# A nanobody against a Natronococcus multi-ubiquitin domain

An aspartate at the start of an exposed strand marks this site on a multi-ubiquitin domain-containing protein from Natronococcus. Every effect described here comes from computationally predicted structures, and none was confirmed by experiment.

Target sequence: MPQSVIVNGEEILVGENTTITVLRKAAGISDETIAFYQTDNDVVRLLQDDDVITEQVPEGATIEFHPGQIGLRSEDHSNDTRR

Starting nanobody, numbered sequentially: EVQLQASGGGLVQAGGSLRLSCAASGRTSGVAAVAWFRQAPGKEREFVTAINGLGGSTSYTDSVKGRFTISRDNAKNTVYLEMNSLKPEDTAVYYCATVLLSLTIDLRDQDFYDYWGQGTQVTVSS

Structure prediction before any mutation:
């Protein structure tokens, strides 16, 4: 069964196997953005590129895409396990 | 590690206004949300407001809606709490707190916030 989600204020119908990657392509959204949705109870959920939307996202939810920068970066290394 | 510095508290008469600041330093990349909590004497710490850094949405506890406004200045790595129409019930130590990006964040739940500033005292006299 197709599911409705909202992206950039537009309702989009997604199929049972539609992943976040596929949604990005259909909506012209960079793969360098952070996908998420927020519930009415102010819970924020991140979505991974291989998440299947019908399995992970509520019907009618707004899926948002944020640039990967949230705050100022430290001069420290951005990768975690080297050095 | 993120260091937070809360400031701007003080003594004000009822009906007055204050602006609190929460300045972040250190490893601020990946900060996903910033919140204000407050603790009055003899009471448990309670949620006041939060801003979701991903989409900029804000949340407020009911008792402050319409009186308090949270905002963010990304250039200064600082979050503000504008407090208007203050009441004696608003008297508390106010804490800012932050959380790094993670799969799930409950914006209103203090247990989700990993980094906490020192508090700043707000006292509202009648």
């Amino acid at each position: 069964m197709p599911q409705s989600v909202i992206v950039n204020g537009e309702e989009i119908l997604v199929g049972e196997n539609t992943t976040i990657t596929v949604l990005r392509k259909a909506a012209g959204i960079s793969d360098e953005t952070i996908a998420f949705y927020q519930t009415d109870n102010d819970v924020v959920r991140l979505l991974q590129d291989d998440d299947v939307i019908t399995e992970q996202v509520p019907e009618g939810a707004t899926i948002e895409f944020h640039p990967g920068q949230i705050g100022l970066r430290s001069e420290d290394h951005s990768n975690d396990t080297r050095r | 590690e993120v260091q937070l510095q809360a400031s701007g508290g003080g003594l004000v008469q009822a009906g007055g206004s204050l602006r609190l600041s929460c300045a972040a330093s250190g490893r601020t990349s990946g900060v996903a949300a910033v919140a204000w909590f407050r603790q009055a004497p003899g009471k448990e710490r309670e949620f006041v407001t939060a801003i979701n850094g991903l989409g900029g949405s804000t949340s407020y506890t009911d008792s402050v809606k319409g009186r308090f406004t949270i905002s963010r200045d990304n250039a200064k790595n600082t979050v503000y709490l504008e407090m208007n129409s203050l009441k004696p019930e608003d008297t508390a130590v106010y804490y800012c707190a932050t959380v790094l990006l993670s799969l799930t964040i409950d914006l209103r739940d203090q247990d989700f916030y990993d980094y906490w500033g020192q508090g700043t005292q707000v006292t509202v006299s009648s």

The nanobody's CDR3 loop paired backbone to backbone with the target strand running from that aspartate, D42, to L46. CDR2 lay against target F36, Q38 and H66. Each round edited the reference, the best design up to that point.

## CDR3 and the target strand

Round 1 made D106E, where the binder's aspartate rested against target V43. The variant ranked lower. It had no dependable pose, leaving the cost of the longer side chain unexplained.

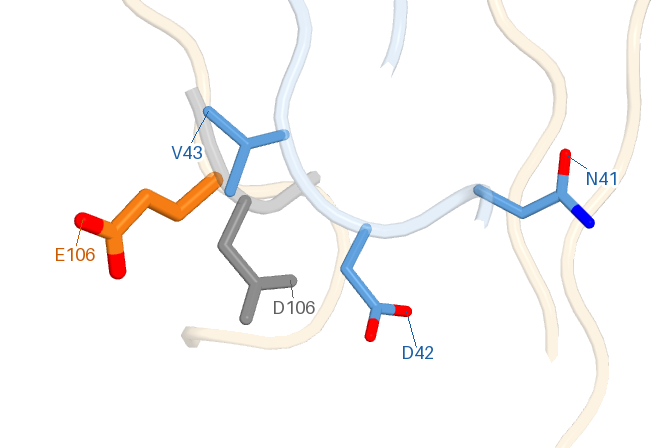
D106E near target N41, D42 and V43, with the old side chain gray, the new one orange and target residues blue. The close-ups each come from a single predicted structure, whose polar contacts are dashed; the description keeps to bonds found in a majority of the models.

Round 2 combined V31S/S57E/L103P. Binder V31 grazed target I70, S57 hydrogen-bonded to Q38, and L103 paired with the backbone of L46. Predicted affinity fell steeply, and the model could not settle on a placement. Proline lacks the amide hydrogen used in strand pairing, but any of the edits could have contributed.

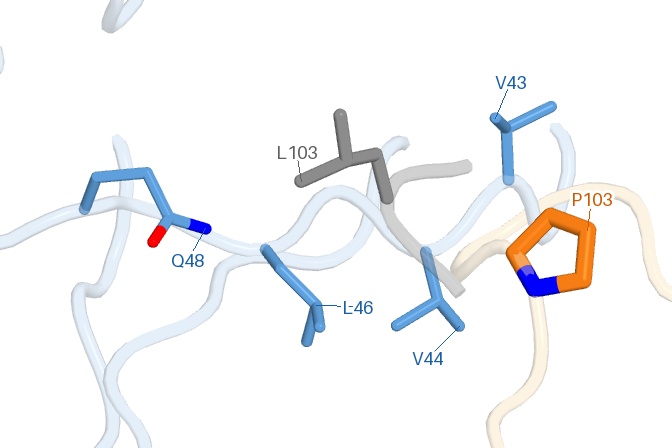
L103P overlaid on the earlier pose, near target V44, L46 and Q48.

In round 3, R108Y replaced the arginine that formed a salt bridge with target D42. This was expected to hurt badly. No reliable complex emerged, plausibly because tyrosine cannot balance the aspartate's charge.

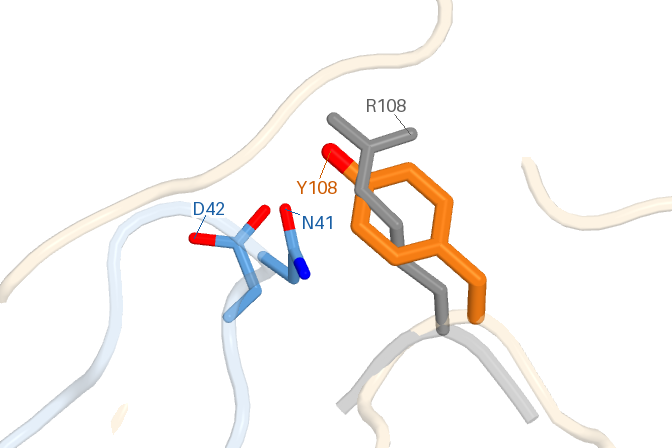
R108Y overlaid on the earlier pose, beside target N41 and D42.

Round 4 tried D109N at a position without stable target contact. It ranked higher and became the reference. The asparagine made no lasting contact either, although binder N77 gained a hydrogen bond to the backbone of target R73. Removing a negative charge may suit this acidic target, but any such effect was indirect.

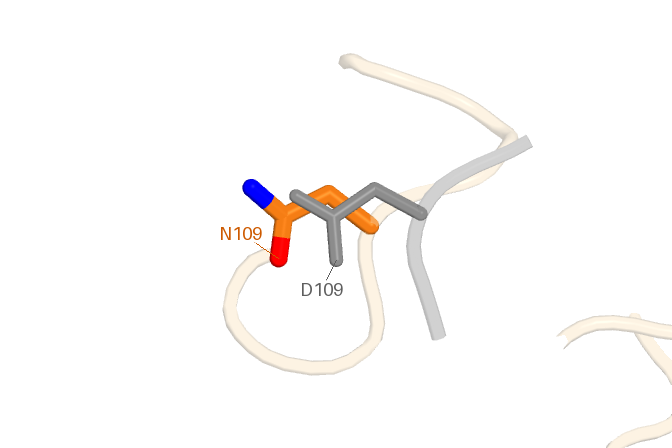
D109N, with no target residue close enough to draw.

Round 5 introduced L107R. The binder's leucine paired with the backbone of target D42 and nestled against D42 and V44. The design ranked far lower, with an uncertain pose. A long, charged side chain probably fitted poorly against the valine.

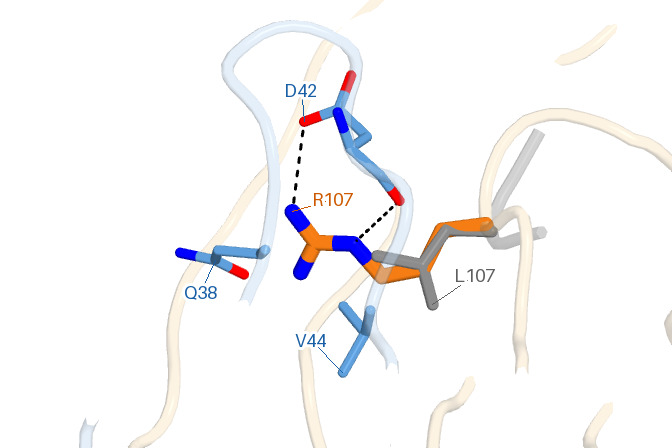
L107R near target Q38, D42 and V44.

Round 6 made S102A, where the serine only brushed target L46. Predicted affinity fell. The pose shifted, with the alanine lightly touching target L46 and R73. Binder L101 gained contact with target L72, while binder N77 lost its bond to R73, which may account for some of the decline.

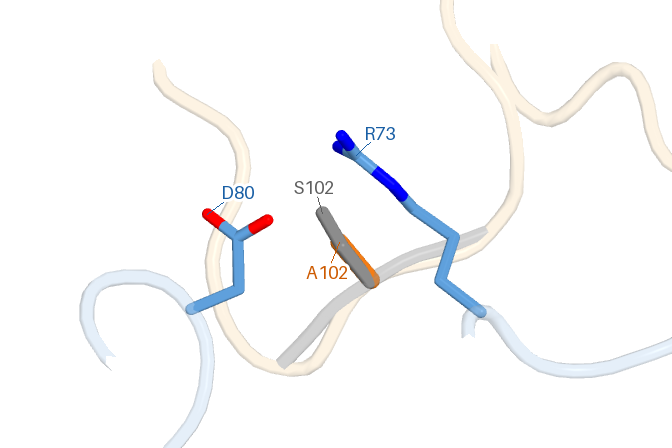
S102A near target R73 and D80, with the old binder overlaid on the new pose.

## CDR2 and the neighbouring loops

In round 7, G53L added a side chain where glycine had skimmed target H66. Predicted affinity rose, and the edit was carried forward. The leucine lay against target G71 and L72. This nonpolar contact apparently outweighed the loss of a backbone hydrogen bond from binder L54 to H66.

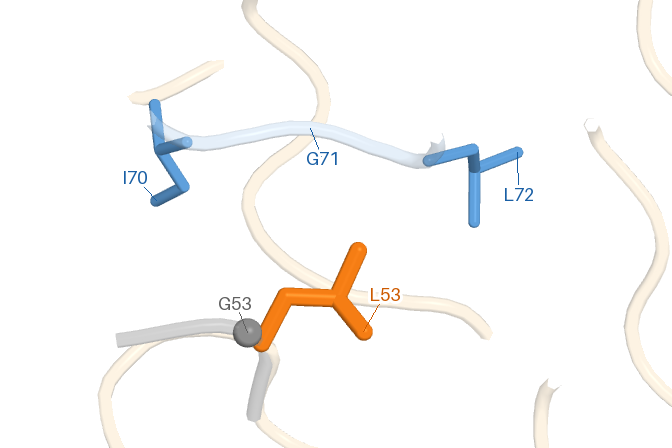
G53L beside target I70, G71 and L72.

Round 8 applied N52D to an asparagine hydrogen-bonded to target Q38. The variant ranked much lower and could not be placed with confidence. A carboxylate may be costly to bury near the target's nonpolar F36 and V44.

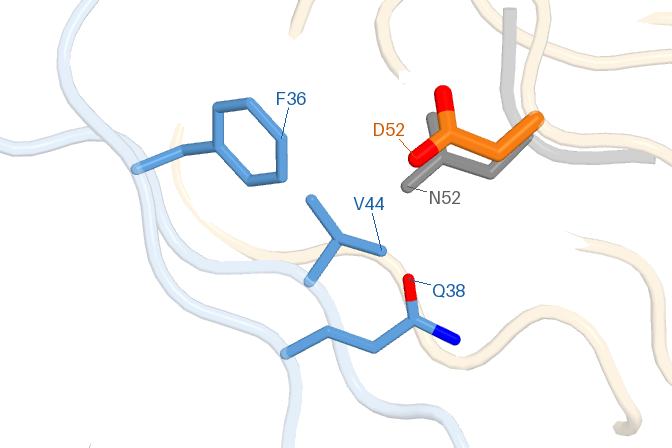
N52D overlaid on the earlier pose, near target F36, Q38 and V44.

Round 9 joined S29V/I105T/R108K. Binder S29 had glancing contact with target I70, G71 and R73, I105 paired with the backbone of V44, and R108 leaned on D42 and formed its salt bridge. Predicted affinity dropped sharply, leaving no trustworthy pose. Lysine preserved the positive charge, but its effect could not be separated from the others.

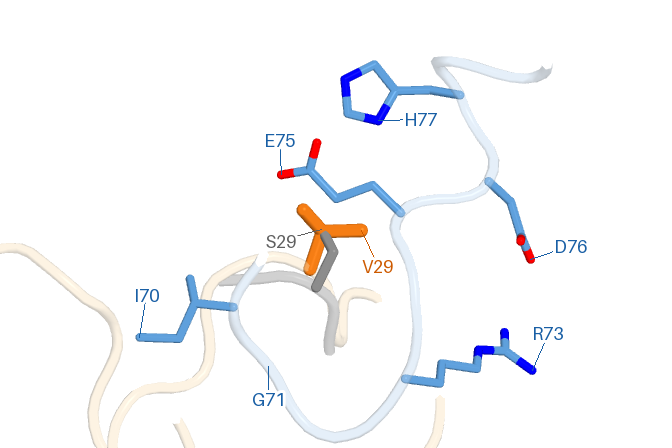
S29V overlaid on the earlier pose, near target I70, G71 and R73.

## Around target Q38 and V44

Round 10 tested L107Y at the leucine touching target D42 and V44. The edit was expected to hurt considerably. Tyrosine kept both contacts and the backbone bond, and binder L101 gained contact with target I70, but binder S57 lost its bond to Q38. The ring may have crowded the neighbouring CDR2.

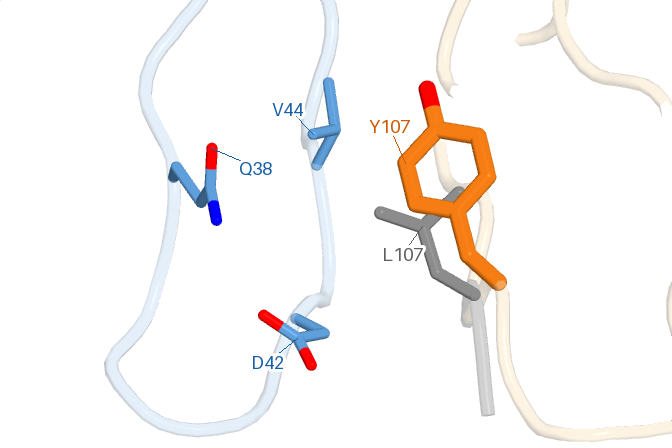
L107Y among target Q38, D42 and V44.

In round 11, S57D replaced the serine bonded to target Q38. It ranked lower. The bond disappeared and the aspartate sat close to target E64, suggesting repulsion between like charges.

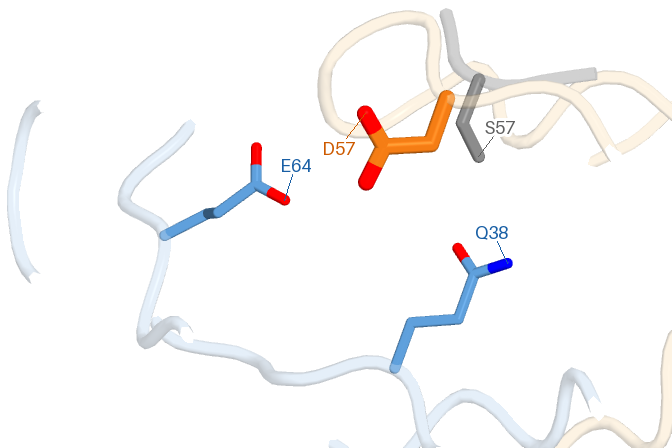
S57D near target Q38 and E64.

Round 12 placed L107P in the backbone pairing with target D42, replacing the leucine that also touched V44. Predicted affinity fell a long way. Proline still touched D42 but lost the backbone bond and V44. Binder N52 also lost its bond to target Q38, and R108 its close packing against D42. Proline's missing amide hydrogen probably loosened this end of the pairing.

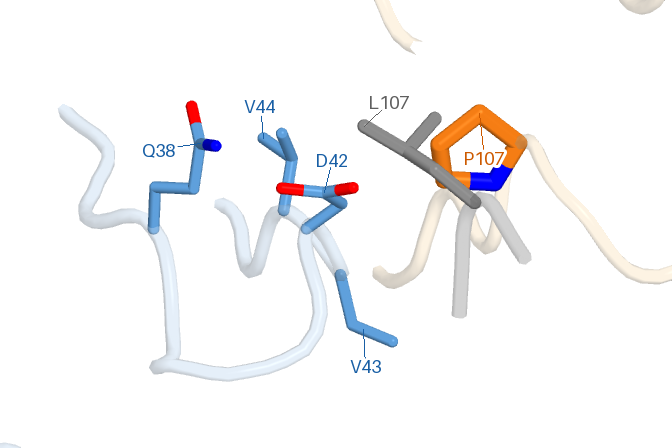
L107P beside target D42, V43 and V44.

Round 13 made S102Y at the serine brushing target L46. The design ranked lower. Tyrosine touched L46 just as lightly, so the contacts offered no explanation. With alanine also disfavoured, serine may help shape the loop.

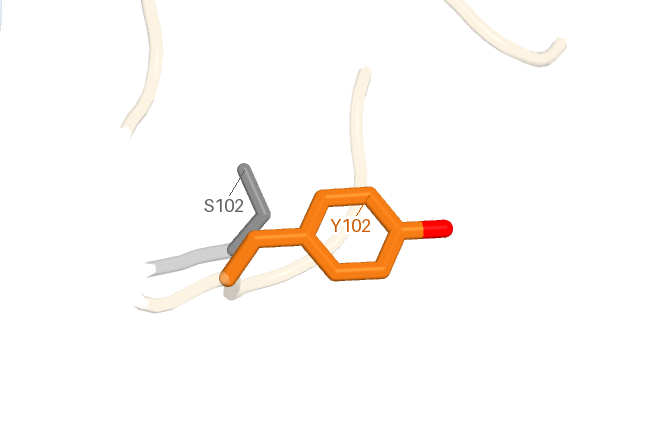
S102Y, with no target residue close enough to draw.

## The patch around target F36 and H66

Round 14 combined L54N/S102D/I105L. Binder L54 covered target I34, F36, H66 and I70, S102 grazed L46, and I105 paired with V44. The set ranked far lower and gave no convincing pose. A polar asparagine on this largely nonpolar patch was a plausible cause, though not an isolated one.

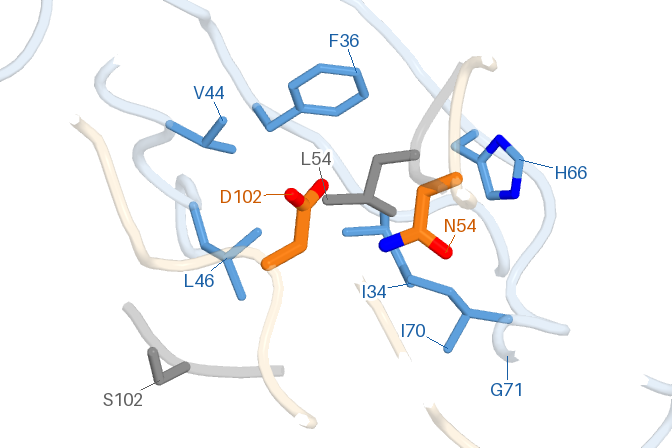
L54N and S102D overlaid on the earlier pose, near target I34, F36, L46, H66 and I70.

Round 15 brought together V31I/G55D/V99Q. Binder V31 paired with the backbone of target G71 and touched L72, the G55 backbone bonded to H66, and V99 had no persistent contact. Predicted affinity fell heavily. I31 kept only the backbone bond, Q99 stayed uninvolved, and D55 met target F36 while approaching E64. Binder L54 and L107 lost target I34 and V44, respectively. New contacts, including a bond from binder T104 to target R45, did not compensate. Repulsion from E64 may have contributed.

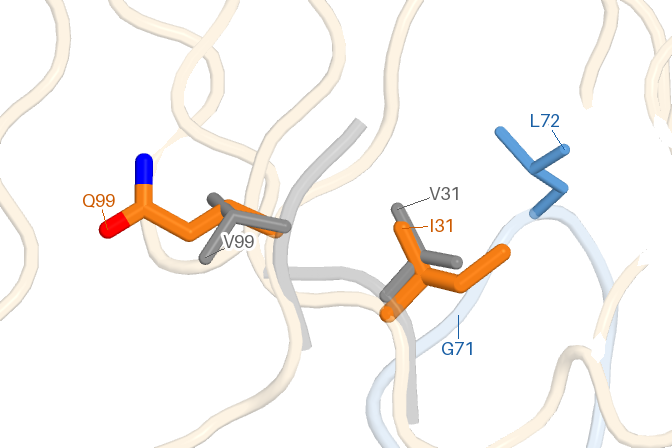
V31I and V99Q, with target G71 and L72.

Round 16 tried G55Y alone, at the glycine bonded to target H66. It ranked much lower. Tyrosine lay against target E64 without that bond. Binder L101 gained target I70, but L54 lost I34 and H66, suggesting that the ring pushed CDR2 off its patch.

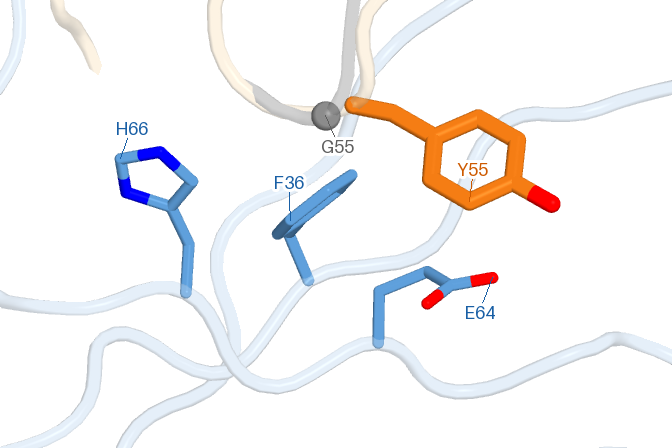
G55Y near target F36, E64 and H66.

Round 17 made G55I/L103G/L107I, at binder positions whose backbones bonded to target H66, L46 and D42, respectively. Together they were expected to hurt severely. Both CDR3 bonds survived, I55 met target F36, and binder L54 took over the bond to H66. However, I107 did not reach target V44, and binder S57 lost Q38. Backbone pairing evidently was not sufficient, although no single edit could be blamed.

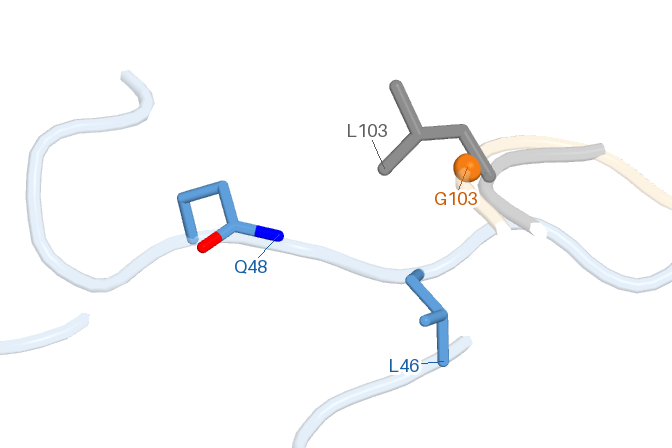
L103G beside target L46 and Q48.

Round 18 made G55A, again at the glycine bonded to target H66. Predicted affinity was essentially unchanged, and the reference stayed. Alanine traded the bond for contact with target F36. The position therefore seemed to have room for a methyl group, whereas every design with something larger there ranked far lower.

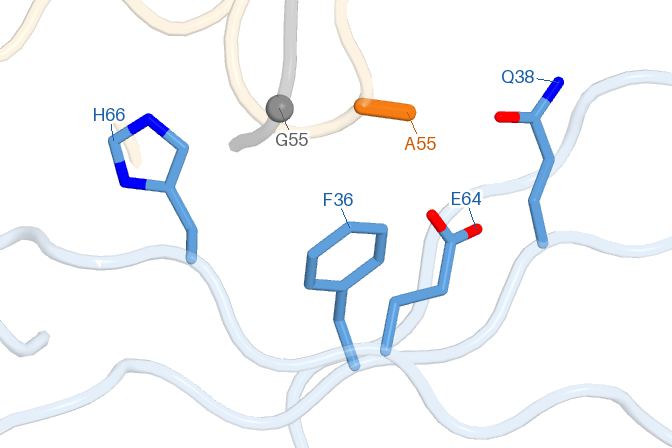
G55A near target F36, Q38, E64 and H66.

Round 19 combined V31I/N52L/L100R. Binder V31 paired with target G71 and touched L72, N52 bonded to Q38, and L100 had no consistent contact. The design ranked higher and became the reference. I31 kept only its backbone bond, L52 settled against target V44, and R100 made no stable contact. Binder T28 gained a bond to the backbone of target L72, and contact with target I70 passed from binder L54 to L101. No edit could claim the gain alone. Still, the bond from position 52 proved dispensable here, suggesting that N52D had suffered mainly from its charge.

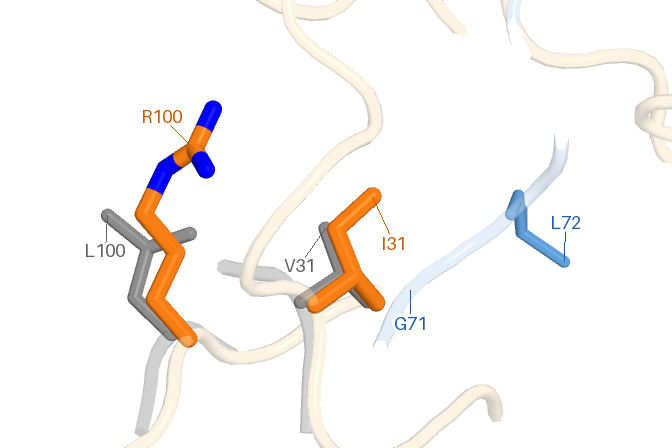
V31I and L100R, with target G71 and L72.

## The assembled interface

The best design overall carried V31I/N52L/G53L/L100R/D109N. It ranked far above the start, with a confidently predicted interface.

Final nanobody: EVQLQASGGGLVQAGGSLRLSCAASGRTSGIAAVAWFRQAPGKEREFVTAILLLGGSTSYTDSVKGRFTISRDNAKNTVYLEMNSLKPEDTAVYYCATVRLSLTIDLRNQDFYDYWGQGTQVTVSS

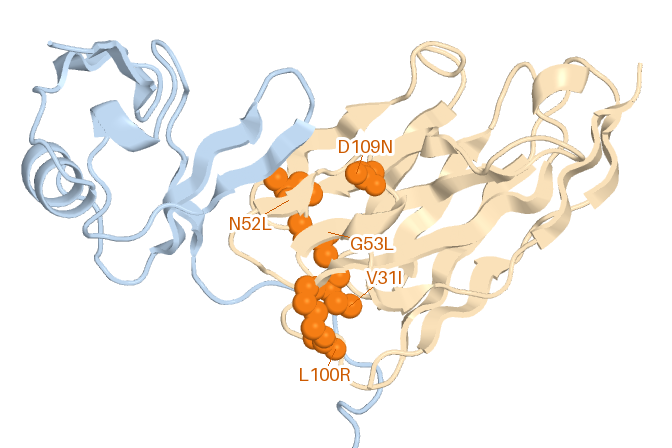
The final complex, with the target pale blue, the binder pale orange and the changed side chains as orange spheres.

The predictions favour a CDR3 that pairs with target L46, V44 and D42 through binder positions 103, 105 and 107. They prefer leucine at 107 against V44, arginine at 108 opposite D42, and the original S102 and D106.

In CDR2, they favour nonpolar side chains in a row: binder L52 against target V44, L53 against G71 and L72, and L54 across I34, F36 and H66. Of these, only L53 was tested by a single edit. Position 55 is best kept to glycine or alanine, and 57 to a neutral serine reaching target Q38. CDR1 completes the modelled interface with backbone bonds to target I70, G71 and L72.

The predictions argue against proline in the paired strand, bulky side chains at binder positions 55 and 107, and added negative charge in CDR2, whether near the target's nonpolar patch or beside E64.